User: Which surface of this Haloferax histidine kinase does the 72-residue minibinder cover?

Target: MSETTIAATPRILAYGPPPAGPIATDRDVDVEFVGSSRELFERLTDGPVHLVVCLHAPPAFDGVEAVKGIRRFDATVPVVLASRVQNTMLNLQAIQSQVTWSVGLAGDVPVEEALSDLLVDASEWVERQVK

Starting binder: NPYLSEEELVEVLKNYGYSKDPVKINRDFAKHIGFSEKELAEMLKNHLRNRPDLPEFVVKYIREFIESVEAQ

This is the structural model for those sequences.
Amino acid sequence: MSETTIAATPRILAYGPPPAGPIATDRDVDVEFVGSSRELFERLTDGPVHLVVCLHAPPAFDGVEAVKGIRRFDATVPVVLASRVQNTMLNLQAIQSQVTWSVGLAGDVPVEEALSDLLVDASEWVERQVK
Amino acid sequence: NPYLSEEELVEVLKNYGYSKDPVKINRDFAKHIGFSEKELAEMLKNHLRNRPDLPEFVVKYIREFIESVEAQ
């Protein structure tokens, strides 16, 4: 079976607060921020999504519940759970929620900046997957 | 490999909850996130179109809900 190549720009959805300025990436990848579960699922089903990055910073952003929601309808989309806190309980919750990866965010900058820095790395990863 | 294989993920999801009542689960989920059942059903139809590669058990789960909504 021939491999099918799509010319459309790959998309990352980020469940978390956007940075004050633009994300410092020049990759050919669309990064979209969603601020609510409703918006997350609207955008996830709106078109192909190559990666979802979910911030876990309750109560504003319950990343674990977001991943569980995604997995109800999409068993295979890559999903990152991102958090400033790394501990055994969160690691178990990440495994139980079926994330693809769990990532620690830098604690010495605002969470928006730490998330933005992760999304630069994520954009590089997505670009490699589609090229 | 830091990822679960597709087979491993499918097996975990089958055990986790895909064998439960998908109509009730998706109805409750729609309420929780602020969608009507019709809105969620239309979103899921679009999702199936965008993801022809989803595992069959996921597709059946989603279709059972969609059919329930359309039957009224």

Reply: It covers a mostly helical patch around target Phe41 and Phe73, bordered by charged side chains and loops. All the structures and binding effects described here are computed predictions, with no laboratory measurement behind them. The starting binder is our first reference.

User: What happens with tryptophan in place of binder Tyr3 and threonine in place of Met43?

Reply: The pair is predicted to be very harmful. Tyr3 lies against target Thr100 and Trp101, and Met43 against Phe41, Glu42 and Thr45. The mutant cannot be placed reliably, and neither replacement can be blamed alone.

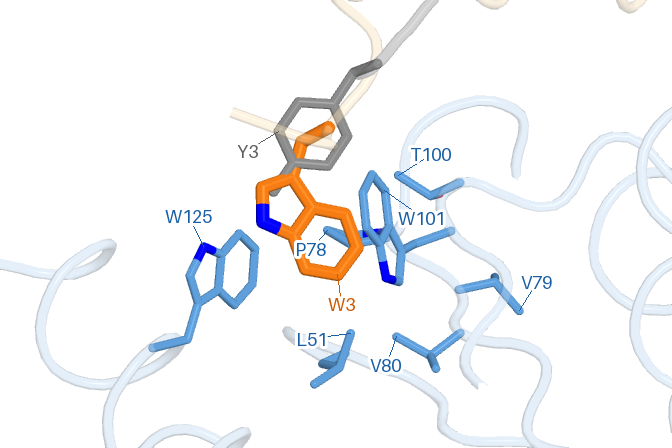
Tryptophan (orange) in place of Tyr3 (gray), with target residues including Thr100 and Trp101 (blue). These views use one predicted model apiece and draw its polar contacts as dashes; only those that persist from model to model count as bonds in the text.

User: And serine in place of Leu44?

Reply: That is predicted to be very harmful. Leu44, in the binder's third helix, touches target Phe73. Small, polar serine probably gives up this hydrophobic contact, and no dependable pose emerges.

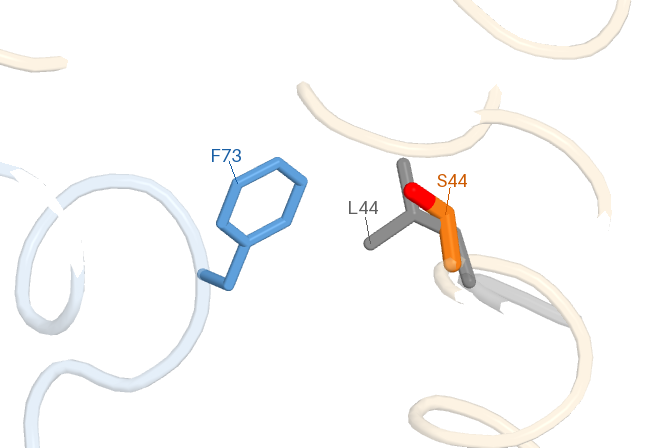
Serine in place of Leu44, with target Phe73.

User: What about arginine in place of Tyr18 with lysine in place of Asn50?

Reply: Together they are predicted to be severely harmful. Tyr18 hydrogen-bonds to the target backbone at Arg71 and Arg72, as Asn50 does at Thr45. Either set of bonds may be lost, but the mutant's placement is too uncertain to tell.

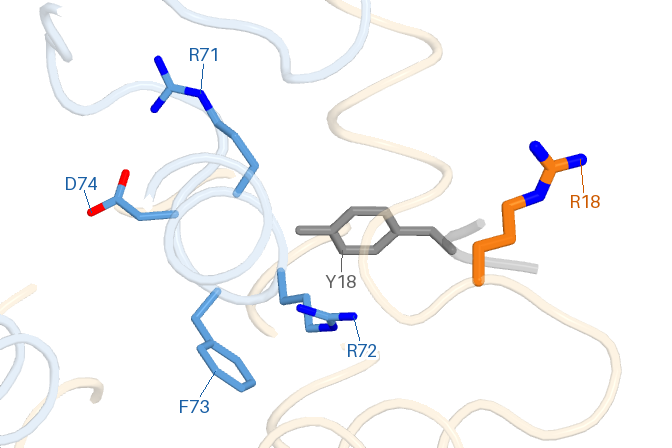
Arginine in place of Tyr18, overlaid on the reference pose near target Arg71 and Arg72.

User: How does glycine in place of Arg51 fare?

Reply: It is predicted to be highly harmful. This loop arginine forms a salt bridge with target Asp74 and a hydrogen bond with Thr76. Glycine has no side chain to supply either, which may explain the unsettled pose.

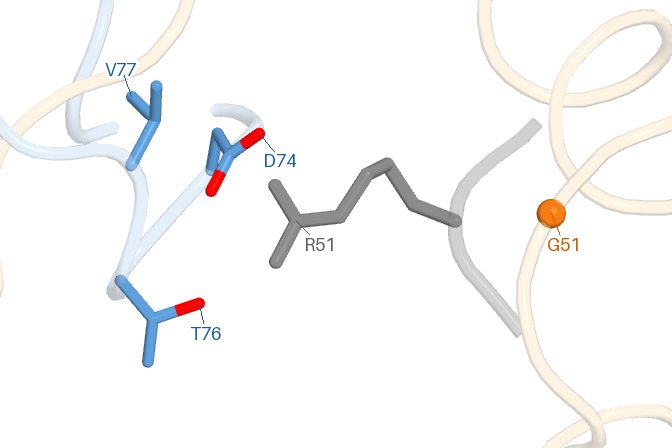
Glycine in place of Arg51, overlaid on the reference pose near target Asp74 and Thr76.

User: Tryptophan in place of Phe35, plus asparagine in place of Glu39?

Reply: This combination is predicted to be very harmful. Phe35 rests on target Arg38, Phe41 and Glu42, while Glu39 pairs with the charge of Arg38. Added bulk, lost charge or both could account for the lack of a clear pose.

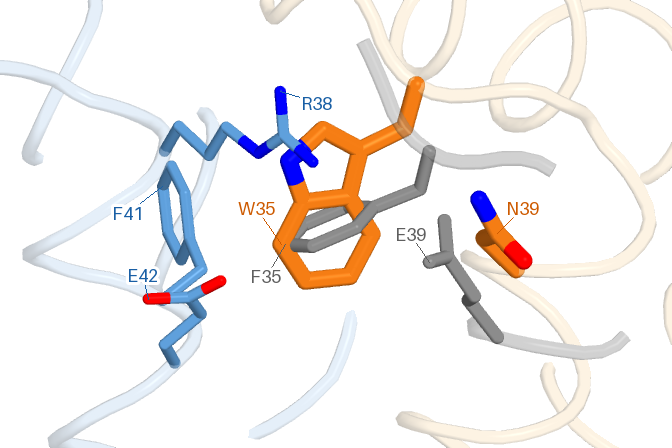
Tryptophan in place of Phe35 and asparagine in place of Glu39, with target Arg38, Phe41 and Glu42.

User: What does phenylalanine in place of His47 do?

Reply: The predicted effect is strongly harmful. From the third helix, His47 contacts target Thr45 and hydrogen-bonds to Asp74 and the Phe73 backbone. Phenylalanine keeps a ring but cannot make those bonds, a likely reason the mutant has no reliable placement.

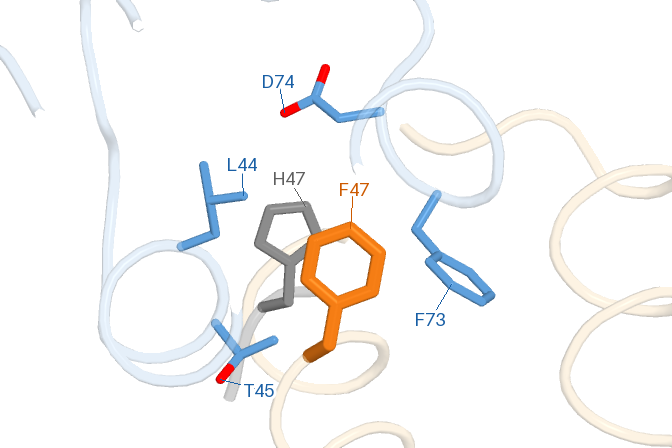
Phenylalanine in place of His47, with target Thr45, Phe73 and Asp74.

User: And aspartate in place of Asn26?

Reply: It is predicted to be very harmful. Asn26, in the second helix, sits against target Phe73. The new pose is uncertain, but a negative charge plausibly suits that nonpolar ring poorly.

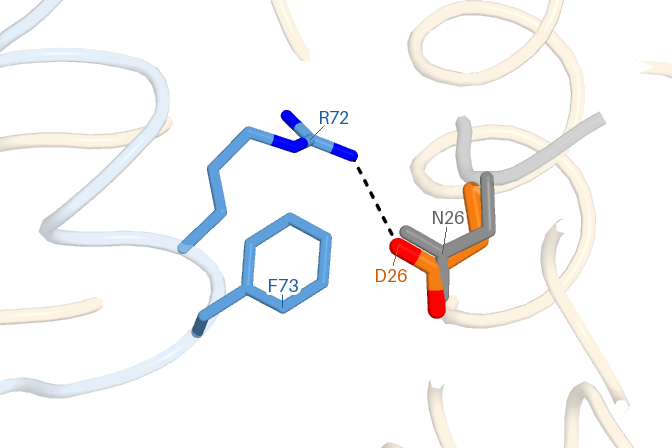
Aspartate in place of Asn26, with target Arg72 and Phe73.

User: What about threonine in place of Asn50?

Reply: Threonine is predicted to be highly harmful. Asn50 bonds to the backbone of target Thr45 and lies against Gly47 and Pro48. A shorter, branched side chain may miss that bond, though there is no trustworthy pose to check.

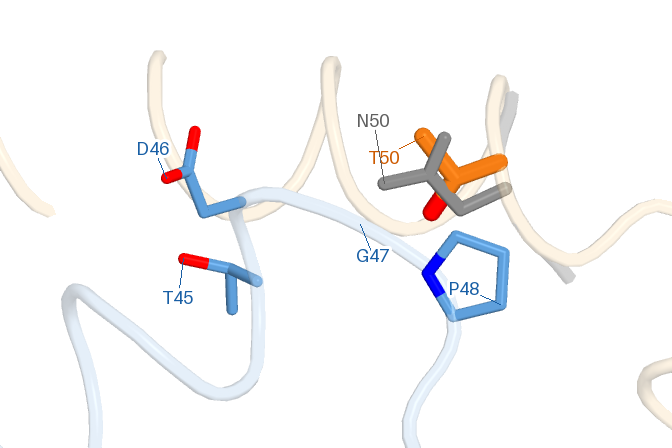
Threonine in place of Asn50, with target Thr45, Gly47 and Pro48.

User: Tryptophan in place of Arg51?

Reply: This is predicted to be very harmful, leaving the complex ill defined. Like glycine, tryptophan cannot form a salt bridge with target Asp74, suggesting that bulk is no substitute for charge.

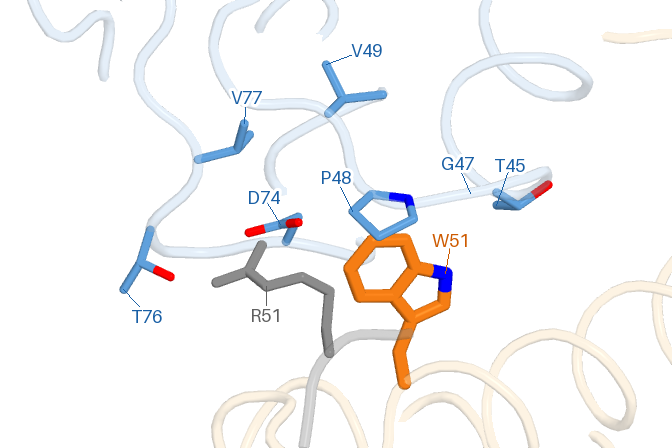
Tryptophan in place of Arg51, overlaid on the reference pose near target Asp74 and Thr76.

User: How about methionine in place of Ile25?

Reply: The replacement is predicted to be harmful. Ile25, in the second helix, only grazes target Arg72, so its contacts do not explain the decline or the mutant's uncertain placement.

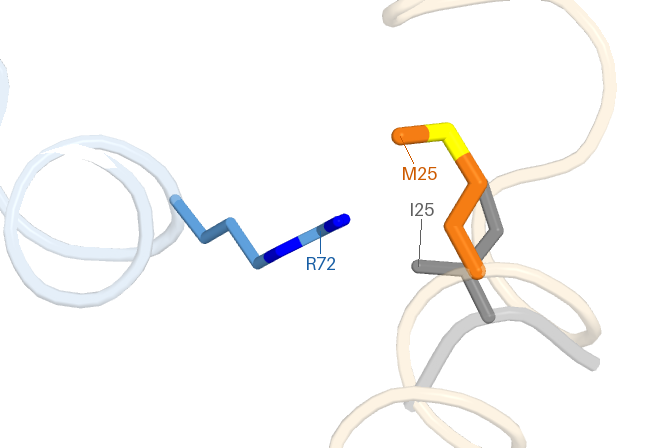
Methionine in place of Ile25, with target Arg72.

User: And phenylalanine in place of Ile33?

Reply: That is predicted to be very helpful, and this mutant becomes the reference. In the second helix, the ring keeps isoleucine's contacts with target Ser37 and Phe41 and also reaches Glu65, perhaps filling the space better. Binder His32 gains a hydrogen bond to that same glutamate. Elsewhere, binder Leu9 and Leu13 meet target Gln98, Leu9 leaves Ala75 and Thr76, and binder Asn26 loses touch with Phe73.

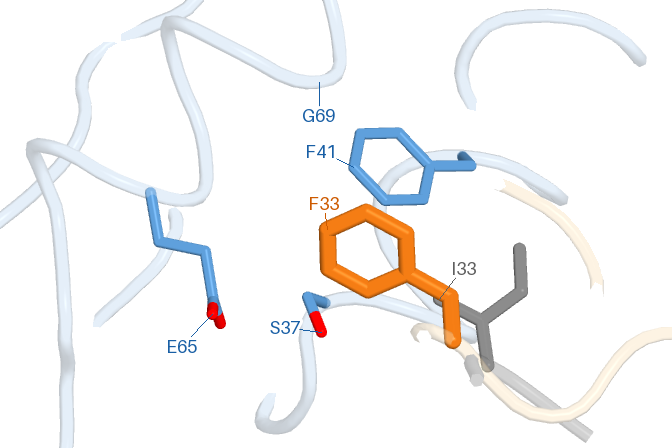
Phenylalanine in place of Ile33, with target Ser37, Phe41 and Glu65.

User: What does tryptophan in place of Tyr18 do?

Reply: It is predicted to be harmful. In the reference, this loop tyrosine bonds to the backbone of target Arg71 and touches Arg72 and Ala75. Tryptophan retains only Arg72, suggesting that the tyrosine hydroxyl matters. Binder Leu9 also loses target Gln98.

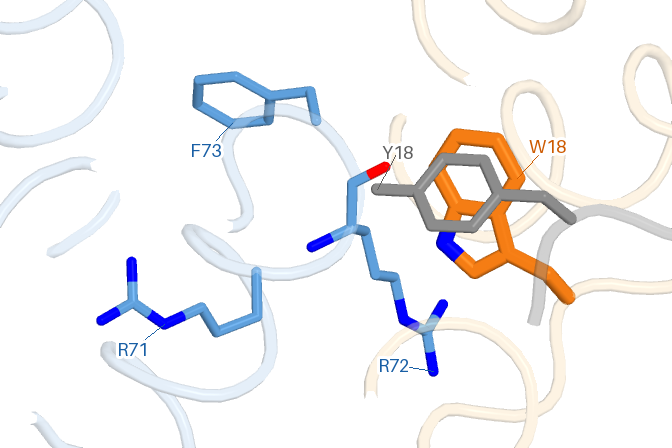
Tryptophan in place of Tyr18 near target Arg71 and Arg72, with the old binder overlaid on the new pose.

User: Aspartate in place of Gly17?

Reply: Aspartate is predicted to be helpful and joins the reference. Neither residue makes a lasting target contact from this loop, so contacts leave the gain unexplained.

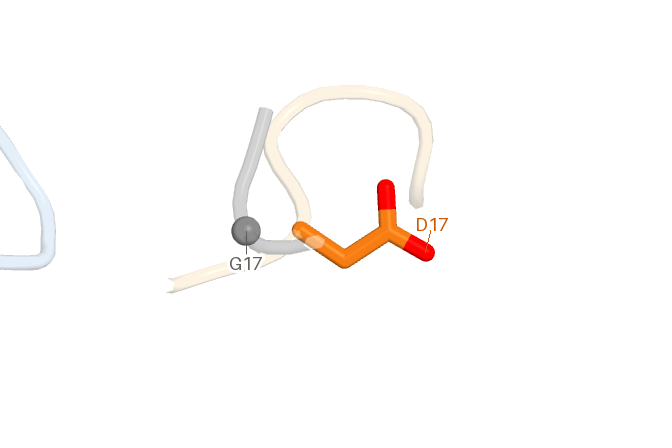
Aspartate in place of Gly17, with no target residue near enough to draw.

User: How does serine in place of Asn50 fare?

Reply: It is predicted to be severely harmful, with no dependable pose. Like threonine, serine is polar but shorter than asparagine, so the bond to the backbone of target Thr45 may require the amide's exact reach.

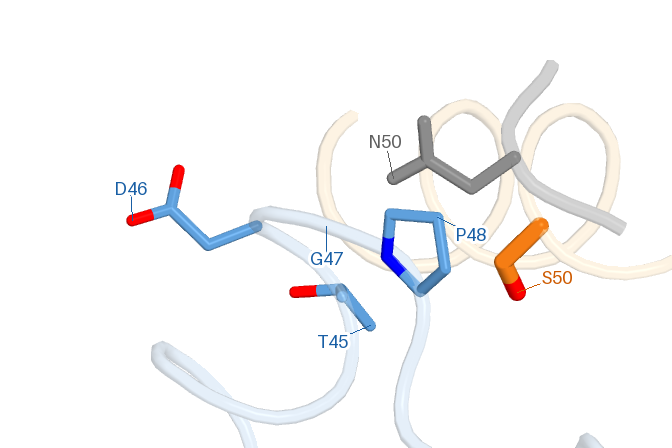
Serine in place of Asn50, overlaid on the reference pose near target Thr45, Gly47 and Pro48.

User: What about isoleucine in place of Tyr16 with phenylalanine in place of Asn26?

Reply: The pair is predicted to be helpful, and both enter the reference. Loop position 16 shifts its contact from target Arg72 to Arg71. Position 26, which had lost steady contact, now covers Arg72 and Phe73, where a ring plausibly fits better than aspartate's charge. Binder Ile25 also settles against Arg72, and binder Asn46 bonds to the backbone of target Asp46. Neither replacement can take the credit alone.

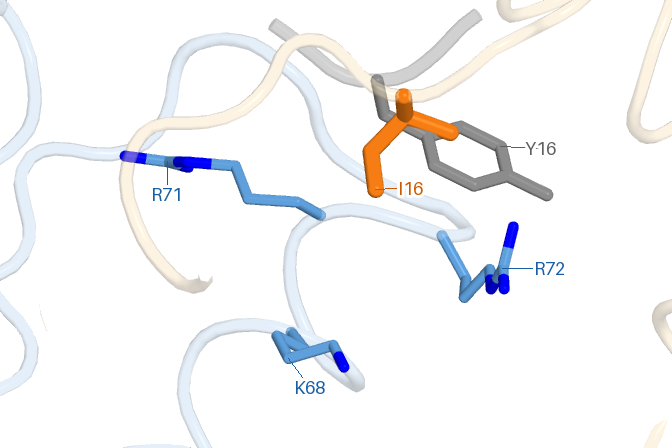
Isoleucine in place of Tyr16, with target Lys68, Arg71 and Arg72.

User: And tyrosine in place of Glu8 with isoleucine in place of Phe35?

Reply: Together they are predicted to be very harmful. Glu8, in the first helix, merely brushes target His56 and Val64, whereas Phe35 lies against Arg38, Phe41 and Glu42. Losing that ring is a plausible cause, but two replacements and an unreliable pose leave it open.

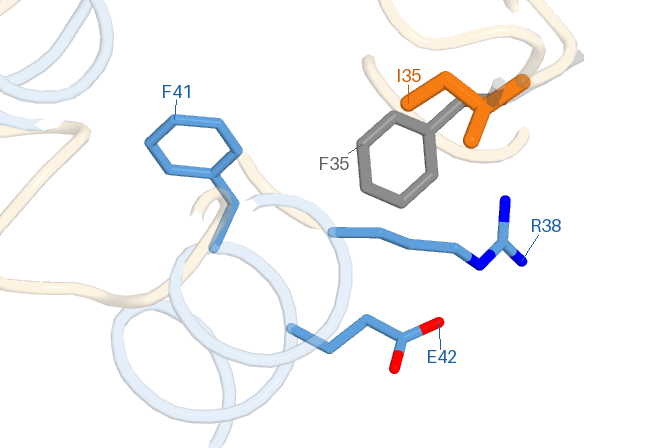
Isoleucine in place of Phe35, overlaid on the reference pose near target Arg38, Phe41 and Glu42.

User: Which design ranks best overall?

Reply: The one carrying Ile16, Asp17, Phe26 and Phe33, which is predicted to be far better than the start.

Its sequence: NPYLSEEELVEVLKNIDYSKDPVKIFRDFAKHFGFSEKELAEMLKNHLRNRPDLPEFVVKYIREFIESVEAQ

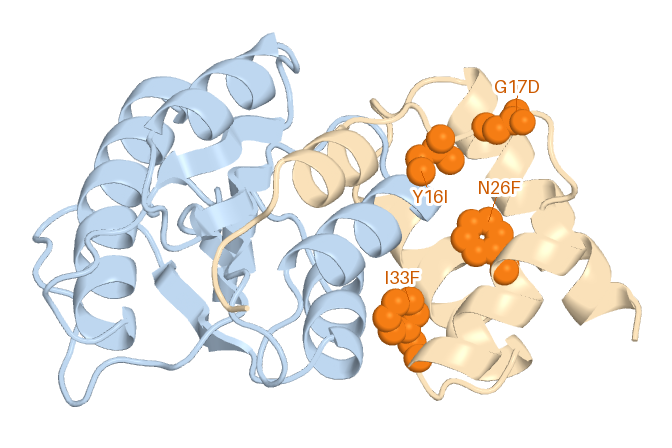
The whole final complex, with the target pale blue, the binder pale orange and side chains that differ from the start as orange spheres.

User: So what does this target want from a binder?

Reply: The predictions favor hydrophobic cover over target Phe41 and Phe73. Binder Phe29 spans both, Phe33, Phe35 and Met43 meet the former, and Phe26, Leu44 and Ile62 meet the latter. Single replacements support the ring at 33 and the leucine at 44 most directly.

Around that core, they favor precise polar partners: binder His47 and Arg51 for target Asp74, Asn50 for the backbone of target Thr45, and Tyr18 for that of Arg71. Binder Asp17 is favored for no evident reason. The binder's opening loop and first helix contact largely different residues in the starting and final models, so they offer less certain guidance.

The predictions argue against a negative charge at binder position 26, methionine at 25, a small polar residue at 44, shorter side chains at 50, and trading the hydrogen bonds or charge at 18, 47 and 51 for aromatic bulk.